# Side-chain substitutions in a nanobody against a head-tail connector protein

An aspartate on a helix of the Pseudoalteromonas head-tail connector protein lay beneath the CDR3 loop of a designed nanobody, hydrogen-bonded to both backbone and side-chain atoms of the loop.

Target sequence: MLVTTNQAKIQLEIEQDDDYYDEQIPDLIDRATGQVCGDIGRPIFETADQVPEQTEAPIILENLLPYETANLRTACLLQISSLFSNREVETDKPLNKNAAYTTAIKGFKRIIIG

Starting nanobody: EVQLQASGGGLVQAGGSLRLSCAASGSGFRIYSGAWYRQSPGKERELVAKSVDGITTYADSVKGRFTISNDAAKNTVDLQMNSLKPEDTAVYYCNAKFESKAVFGSRILDVWGQGTQVTVSS

A model of the two together, with the target as the first chain:
């Protein structure tokens, strides 16, 4: 797993024993991870045996070096913050202008030539 | 599915000790929160001890006497109860929150074990 509930709560400044958002946090994690996948152009899987045939450029978490996992987690946590902050106010300001987010995903992006 | 099995209750004299154990079964999930509650007859269930990622919280009435511990390898949440008093007599319940280990399909489960009776005689 890329982001734990504890890590998400720390990111959102929610007390660990505060369960008010427990129904929402799993969905935020999934949505944030999906947005990271979209931004890098690559799907993310836990283990190699989960990867469907003909999947291009998959990221397999169990094969990552610790620093690579930390970078993906940072990107996910920033997406979680963005989704959580904007749930009451509509916005079209994507994280791709954020320097910390851009740096976190830089090494994972699919190279597109053309 | 995830289930919790509580054990370790019984009868003990004041000043004695007991260790309660709560074992989780199931795959694809990890414990991120463990807790012990207790309920005396005619009273509401109260939090005794809670552990979230190693951060522990205790009811004032048990501080210094009870210790909650998690064993991630065994998926257990234990409560060591020392210096027991008659006021500690209650049915003790373990509770745990689990999160899925998958990249997608994240879920949180809130699971309770069966109660175990602790009786402390004078």
């Amino acid at each position: 797993m890329l982001v734990t509930t504890n890590q998400a709560k720390i990111q959102l400044e929610i007390e660990q024993d505060d369960d008010y958002y427990d129904e929402q946090i799993p969905d935020l994690i999934d949505r944030a991870t999906g947005q990271v996948c979209g931004d890098i152009g690559r799907p993310i899987f836990e283990t190699a045996d989960q990867v469907p045939e003909q999947t291009e450029a998959p990221i397999i978490l169990e094969n990552l070096l610790p620093y690579e996992t930390a970078n993906l987690r940072t990107a996910c946590l920033l997406q979680i913050s963005s989704l959580f902050s904007n749930r009451e106010v509509e916005t079209d300001k994507p994280l791709n202008k954020n320097a910390a987010y851009t740096t976190a995903i830089k090494g994972f992006k699919r190279i597109i030539i053309g | 599915e995830v289930q919790l099995q509580a054990s370790g209750g019984g009868l003990v004299q004041a000043g004695g000790s007991l260790r309660l154990s709560c074992a989780a079964s199931g795959s694809g999930f990890r414990i991120y929160s463990g807790a012990w509650y207790r309920q005396s007859p005619g009273k509401e269930r109260e939090l005794v001890a809670k552990s979230v990622d190693g951060i522990t919280t205790y009811a004032d009435s048990v501080k210094g006497r009870f210790t909650i511990s998690n064993d991630a390898a065994k998926n257990t949440v234990d409560l060591q109860m020392n210096s027991l008093k008659p006021e500690d007599t209650a049915v003790y319940y373990c509770n745990a929150k689990f999160e899925s280990k998958a990249v997608f399909g994240s879920r949180i489960l809130d699971v309770w074990g069966q109660g175990t009776q602790v009786t402390v005689s004078s």

All structures and effects on binding were computed, not measured. Residues are numbered sequentially along each chain, without an antibody numbering scheme.

The aspartate was target D30. Around it, CDR3 reached the target's N-terminus, the acidic pair D19 and D22, and the loop from I44 to E46. CDR1 touched target T5, while CDR2 met N6 and Q16. Each mutant was made from, and compared with, the best design so far, called the reference.

## The CDR2 edge and the CDR3 loop

The first substitution was D53L in the binder's CDR2, where the aspartate lay against target N6 and hydrogen-bonded to it. The prediction was weaker binding, and the reference stood. Leucine still touched N6 but could not form the bond, and probably suited this polar edge less well.

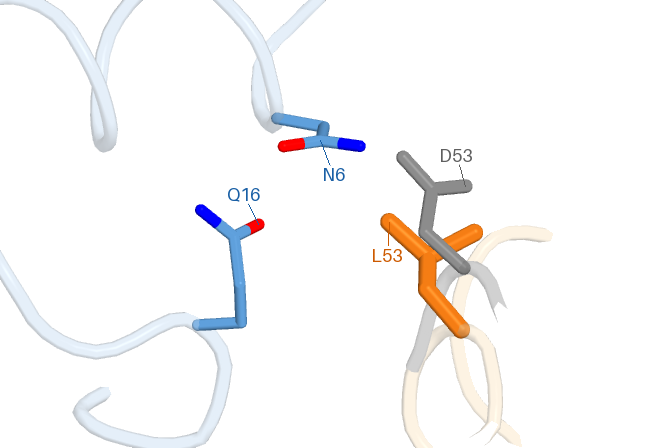
Binder D53L beside target N6 and Q16, with the old side chain gray, the new one orange and target residues blue. In every panel, a dashed line is a polar contact in that particular model; the text counts only contacts that most of the models share.

S106A removed a CDR3 hydroxyl. The serine had touched target P26 and bonded to D30 through both side chain and backbone. Modelled binding seemed unaffected, and serine was kept. Alanine preserved the backbone bond and touched P26 and I29, so the hydroxyl appeared dispensable.

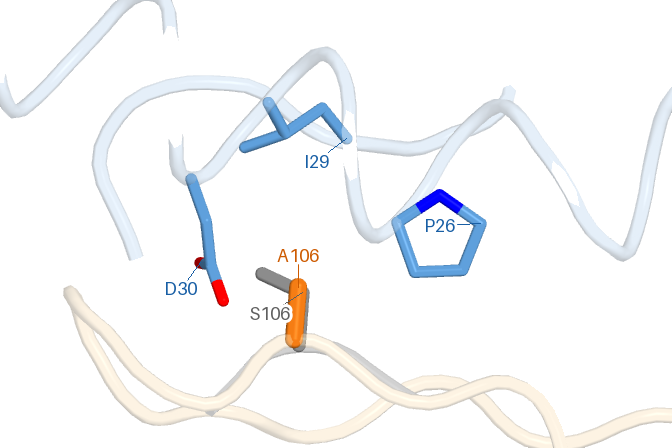
Binder S106A with target P26, I29 and D30.

E99L replaced a CDR3 glutamate that rested on target M1 and T4 and hydrogen-bonded to the backbone and side chain of T5. Predicted binding fell far below the reference, and the mutant could not be placed reliably on the target. Leucine cannot accept hydrogen bonds, which suggested that those to T5 anchored the loop.

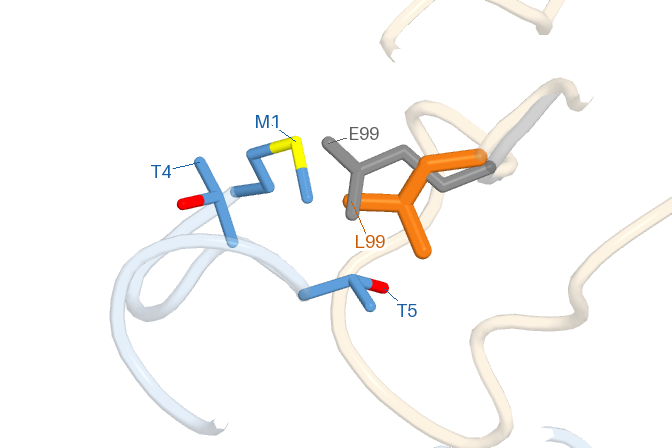
Binder E99L, laid onto the earlier pose, with target M1, T4 and T5.

V52I enlarged a CDR2 valine that touched target Q16. It was expected to leave binding about as it was, and was not retained. Isoleucine also reached target D17, and binder R30 met M1, but these contacts apparently added little.

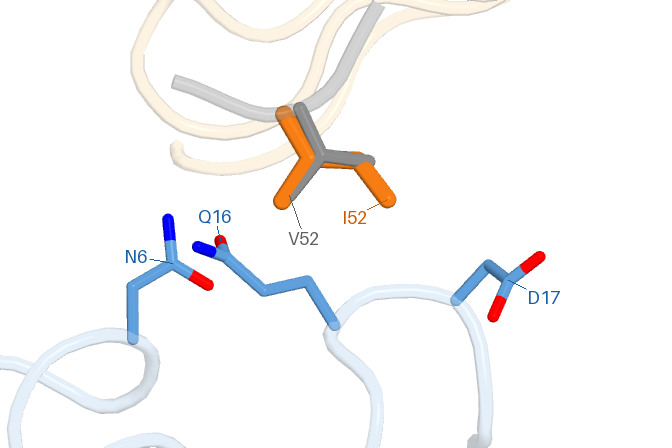
Binder V52I with target N6, Q16 and D17.

E99W put tryptophan in place of the glutamate bonded to target T5. This made computed binding much weaker, with no dependable bound arrangement. A bulky indole presumably could not stand in for a carboxylate at the start of the target's helix.

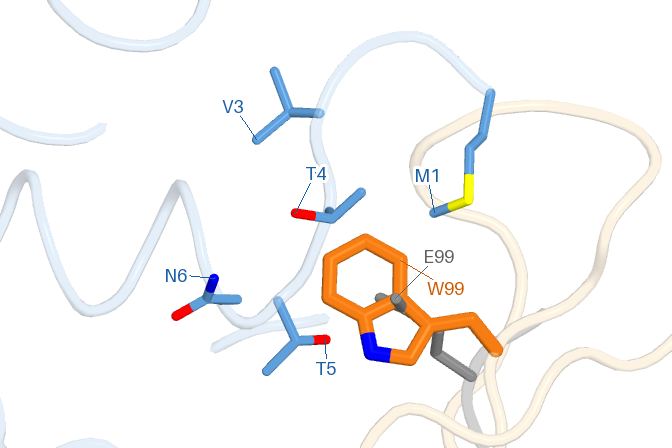
Binder E99W, laid onto the earlier pose, with target M1 and V3 through N6.

F104R exchanged the binder's aromatic ring, which lay across target D30, T33, G34 and C37, for a positive charge. The model indicated weaker binding, and phenylalanine stayed. Arginine only grazed D30, although binder R30 gained a hydrogen bond to N6. Glycine leaves an open patch on a helix, and a flat ring probably covered it better than a flexible, charged chain.

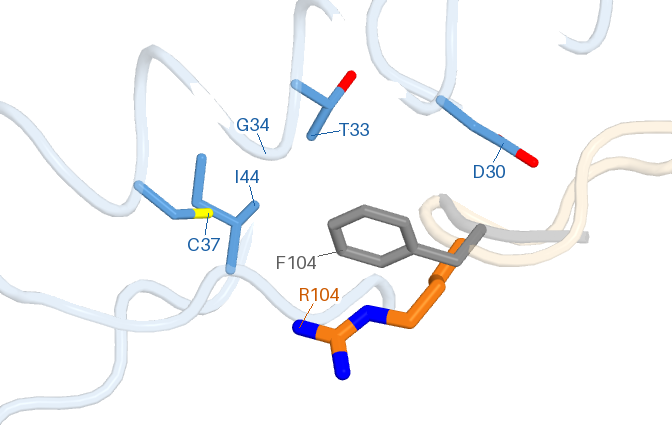
Binder F104R with target D30, T33, G34, C37 and I44.

G105N added a side chain to the binder glycine whose backbone bonded to target D30. Predicted binding appeared stronger, and this mutant became the reference. Asparagine made the same backbone bond and nothing new, so the contacts did not explain the gain.

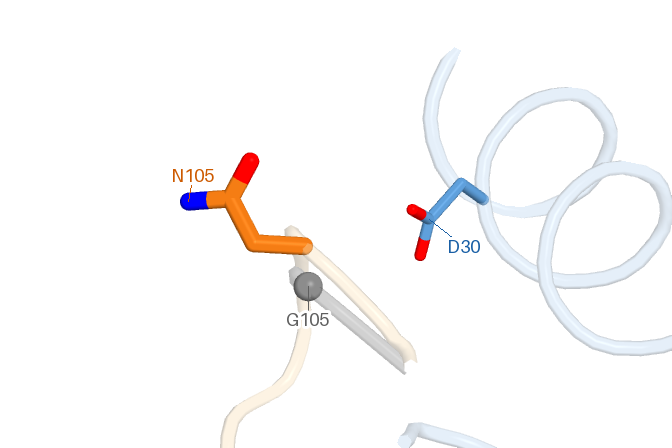
Binder G105N with target D30.

## Around the target's N-terminus

D53L was tested again in the new reference, where the binder's aspartate touched target N6 without a hydrogen bond. It again ranked behind the reference in predicted binding, although leucine touched both N6 and Q16. A lost bond therefore could not be the whole explanation; a nonpolar group may simply have been ill suited among these amides.

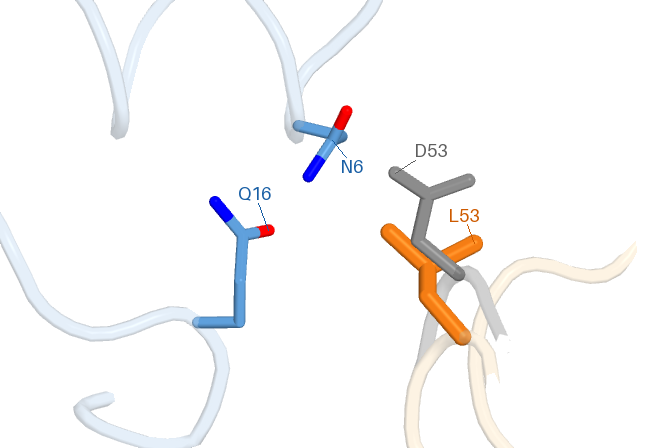
Binder D53L with target N6 and Q16.

The next mutant combined E99L and S106R. The binder's glutamate had bonded to target T5, while its serine touched M1 and P26 and bonded to D30. The pair was expected to weaken binding greatly and was discarded. No reliable complex emerged, but since E99L alone had done the same, the result said little about arginine.

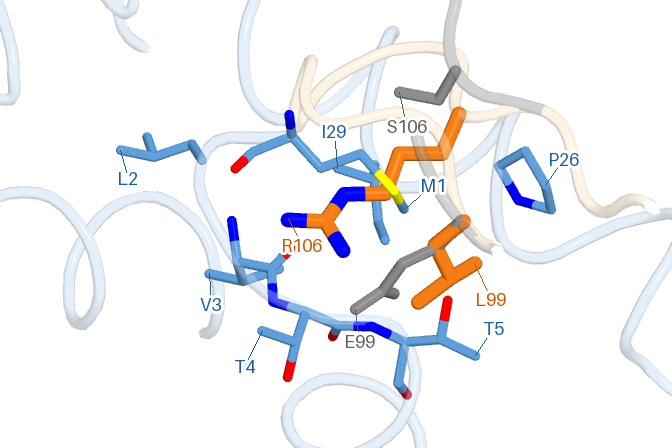
Binder E99L and S106R, laid onto the earlier pose, with target M1 through T5, P26 and I29.

Y32I replaced a CDR1 tyrosine that touched target T5 and, in this reference, hydrogen-bonded to D22. It made little difference to computed binding, and tyrosine remained. Isoleucine made no lasting contact, but binder V52 reached D17, and D53 traded its packing against N6 for a hydrogen bond and touched Q16. These shifts may have offset the loss.

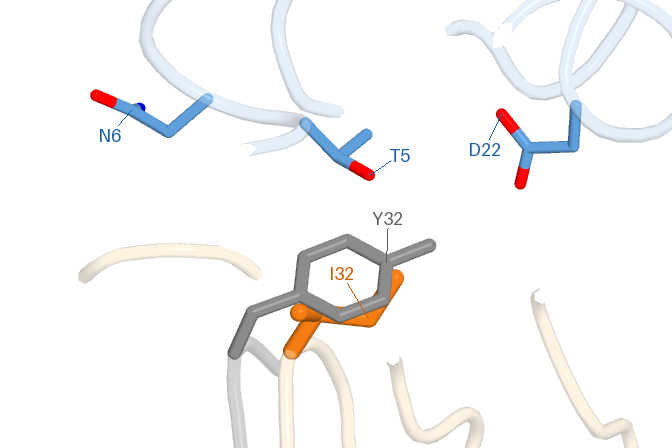
Binder Y32I with target T5, N6 and D22.

E99N offered a shorter, neutral, polar residue in place of the glutamate bonded to target T5. The forecast was far weaker binding, again without a trustworthy placement. Taken with leucine and tryptophan, this implied that polarity was insufficient and that glutamate's reach, charge or both were needed.

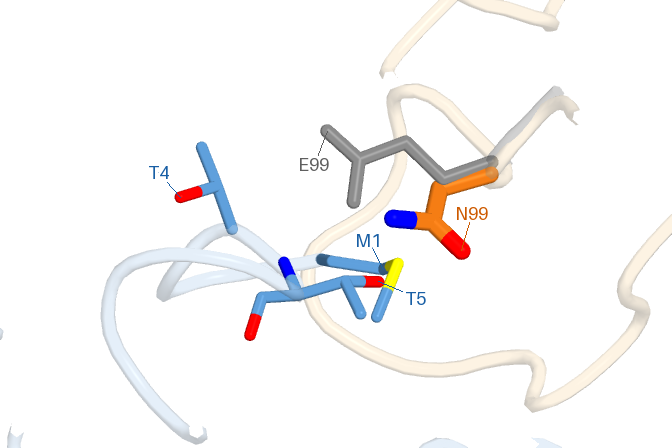
Binder E99N, laid onto the earlier pose, with target M1, T4 and T5.

S106R was then made alone, replacing the serine that touched target M1 and P26 and bonded to D30. It appeared to help modelled binding and became the reference. Arginine kept the backbone bond to D30, lay along P26, I29 and D30, and hydrogen-bonded to the backbone of V3; binder R30 and K101 also gained contact with M1. Its length probably let it bridge the helix and the N-terminal segment, with a charge suited to an acidic surface.

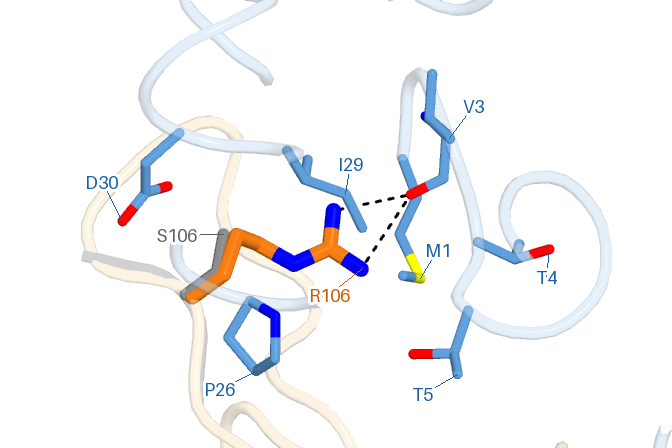
Binder S106R with target M1, V3, T4, T5, P26, I29 and D30.

## The acidic face and its flanking loops

S33K and I108N were introduced together. The CDR1 serine had no consistent target contact, and the CDR3 isoleucine rested on target D22 and P26. The mutant surpassed the reference in predicted binding and replaced it. K33 formed a salt bridge with target D19, while N108 still touched P26 and hydrogen-bonded to T5 and the backbone of D22. Binder K50 gained a salt bridge to D17, and K97 lost its bridge to D22. Both new residues plausibly suited this polar face, but their contributions could not be separated.

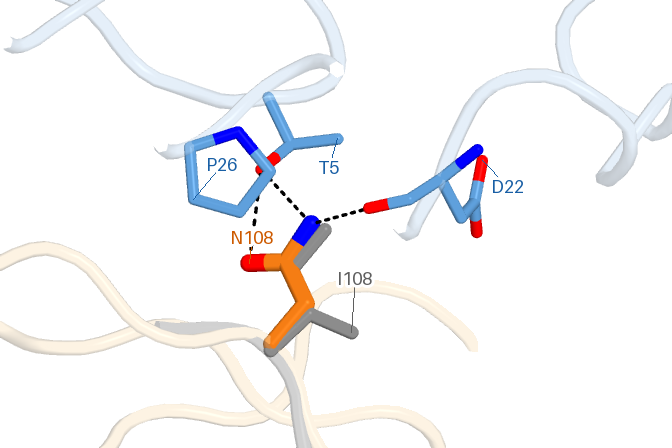
Binder I108N with target T5, D22 and P26.

R106Y replaced the arginine that spanned from target P26, I29 and D30 to the backbone of V3. Binding was expected to weaken sharply, so arginine stayed. Tyrosine touched M1, P26 and I29, kept the backbone bond to D30 and bonded to the backbone of T5, while binder K97 regained D22. The loss despite these contacts suggested that arginine's charge, flexibility or link to V3 mattered more than bulk.

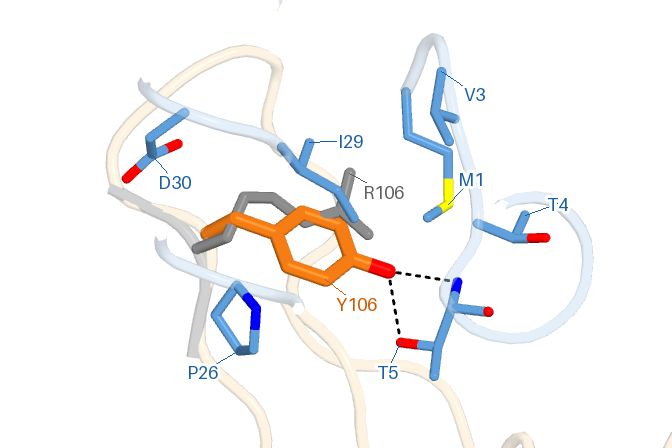
Binder R106Y with target M1, V3, T4, T5, P26, I29 and D30.

K50R altered the CDR2 lysine that formed a salt bridge with target D17. It left computed binding essentially the same and was not adopted. Arginine kept the bridge and added some packing against D17, so either cation seemed adequate.

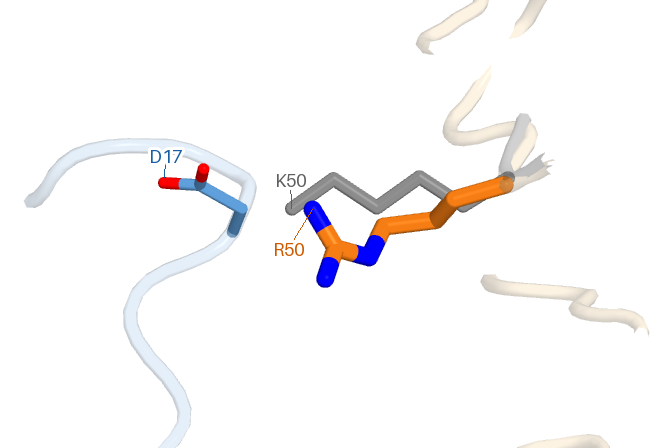
Binder K50R with target D17.

V103E placed a charge where the binder's valine nestled against target I44, F45 and E46. The model pointed to much weaker binding and found no convincing complex. A carboxylate here would probably be stripped of water beside nonpolar residues and repelled by E46.

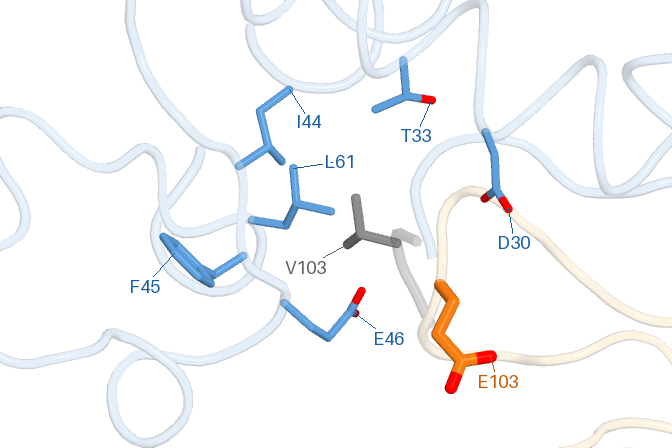
Binder V103E, laid onto the earlier pose, with target D30, T33, I44 through E46 and L61.

V52Y and R107Y were made together; the binder's valine touched target Q16, and its arginine only brushed P26. Predicted binding appeared weaker, and neither was kept. Y52 reached Q16 and D17, Y107 remained marginal, and binder E99 gained packing against T5. The contacts did not account for the decline, and neither substitution could be singled out.

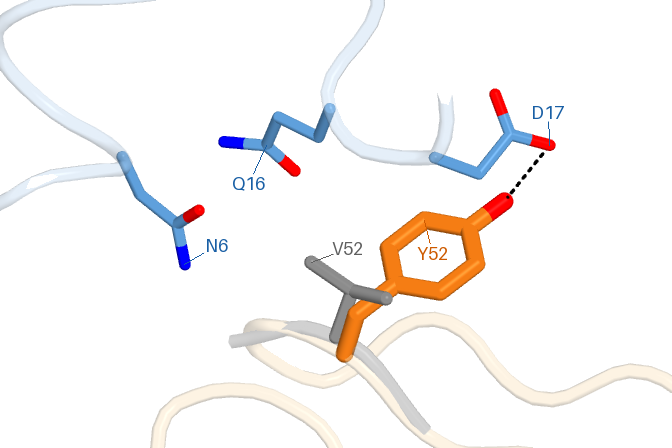
Binder V52Y with target N6, Q16 and D17.

K97D reversed the charge of a CDR3 lysine that lay against target D19 and formed a salt bridge with it. The mutant fell far short of the reference in predicted binding and had no credible docked position. Aspartate facing D19 and D22 most likely turned attraction into repulsion.

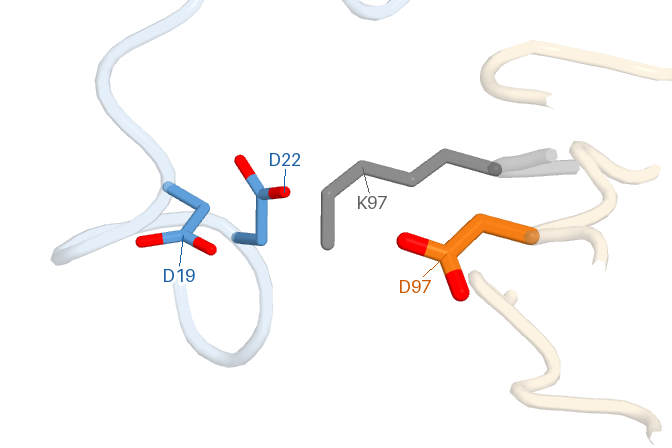
Binder K97D with target D19 and D22.

## The assembled interface

The best design carried S33K, G105N, S106R and I108N. Its interface was modelled with confidence, and its predicted binding was far better than that of the starting nanobody.

Final nanobody: EVQLQASGGGLVQAGGSLRLSCAASGSGFRIYKGAWYRQSPGKERELVAKSVDGITTYADSVKGRFTISNDAAKNTVDLQMNSLKPEDTAVYYCNAKFESKAVFNRRNLDVWGQGTQVTVSS

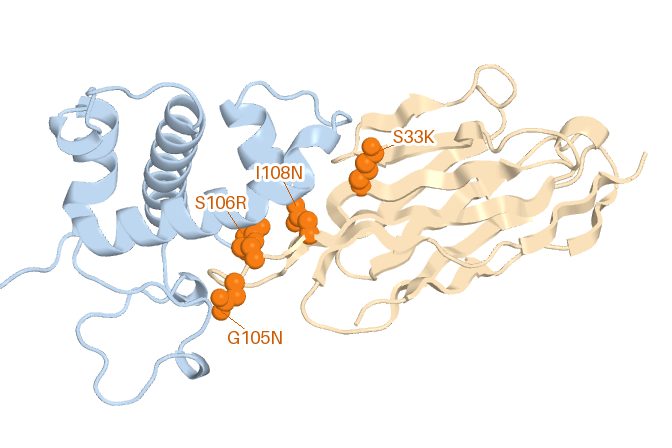
The final complex, with the target pale blue, the binder pale orange and side chains changed from the start shown as orange spheres.

The predictions favored a binder anchored mainly through CDR3, with glutamate at 99 bonding to target T5 and lysine at 97 facing D19. They favored nonpolar residues at the loop's tip: valine at 103 against target I44 and F45, and phenylalanine at 104 over T33, G34 and C37. Target D30 was held by the backbone of binder 105 and 106, where asparagine and arginine, respectively, did best. Lysine at 33 and asparagine at 108 were favored as a pair. Toward the edge, binder 50 accepted either lysine or arginine opposite target D17, and 32 and 52 tolerated isoleucine without benefit.

The predictions argued against replacing E99, putting an acid at 97 or 103, and introducing arginine at 104, tyrosine at 106 or leucine at 53. Overall, they favored positive charge toward the target's acidic residues, provided that the carboxylate at T5 and the nonpolar tip of CDR3 were preserved.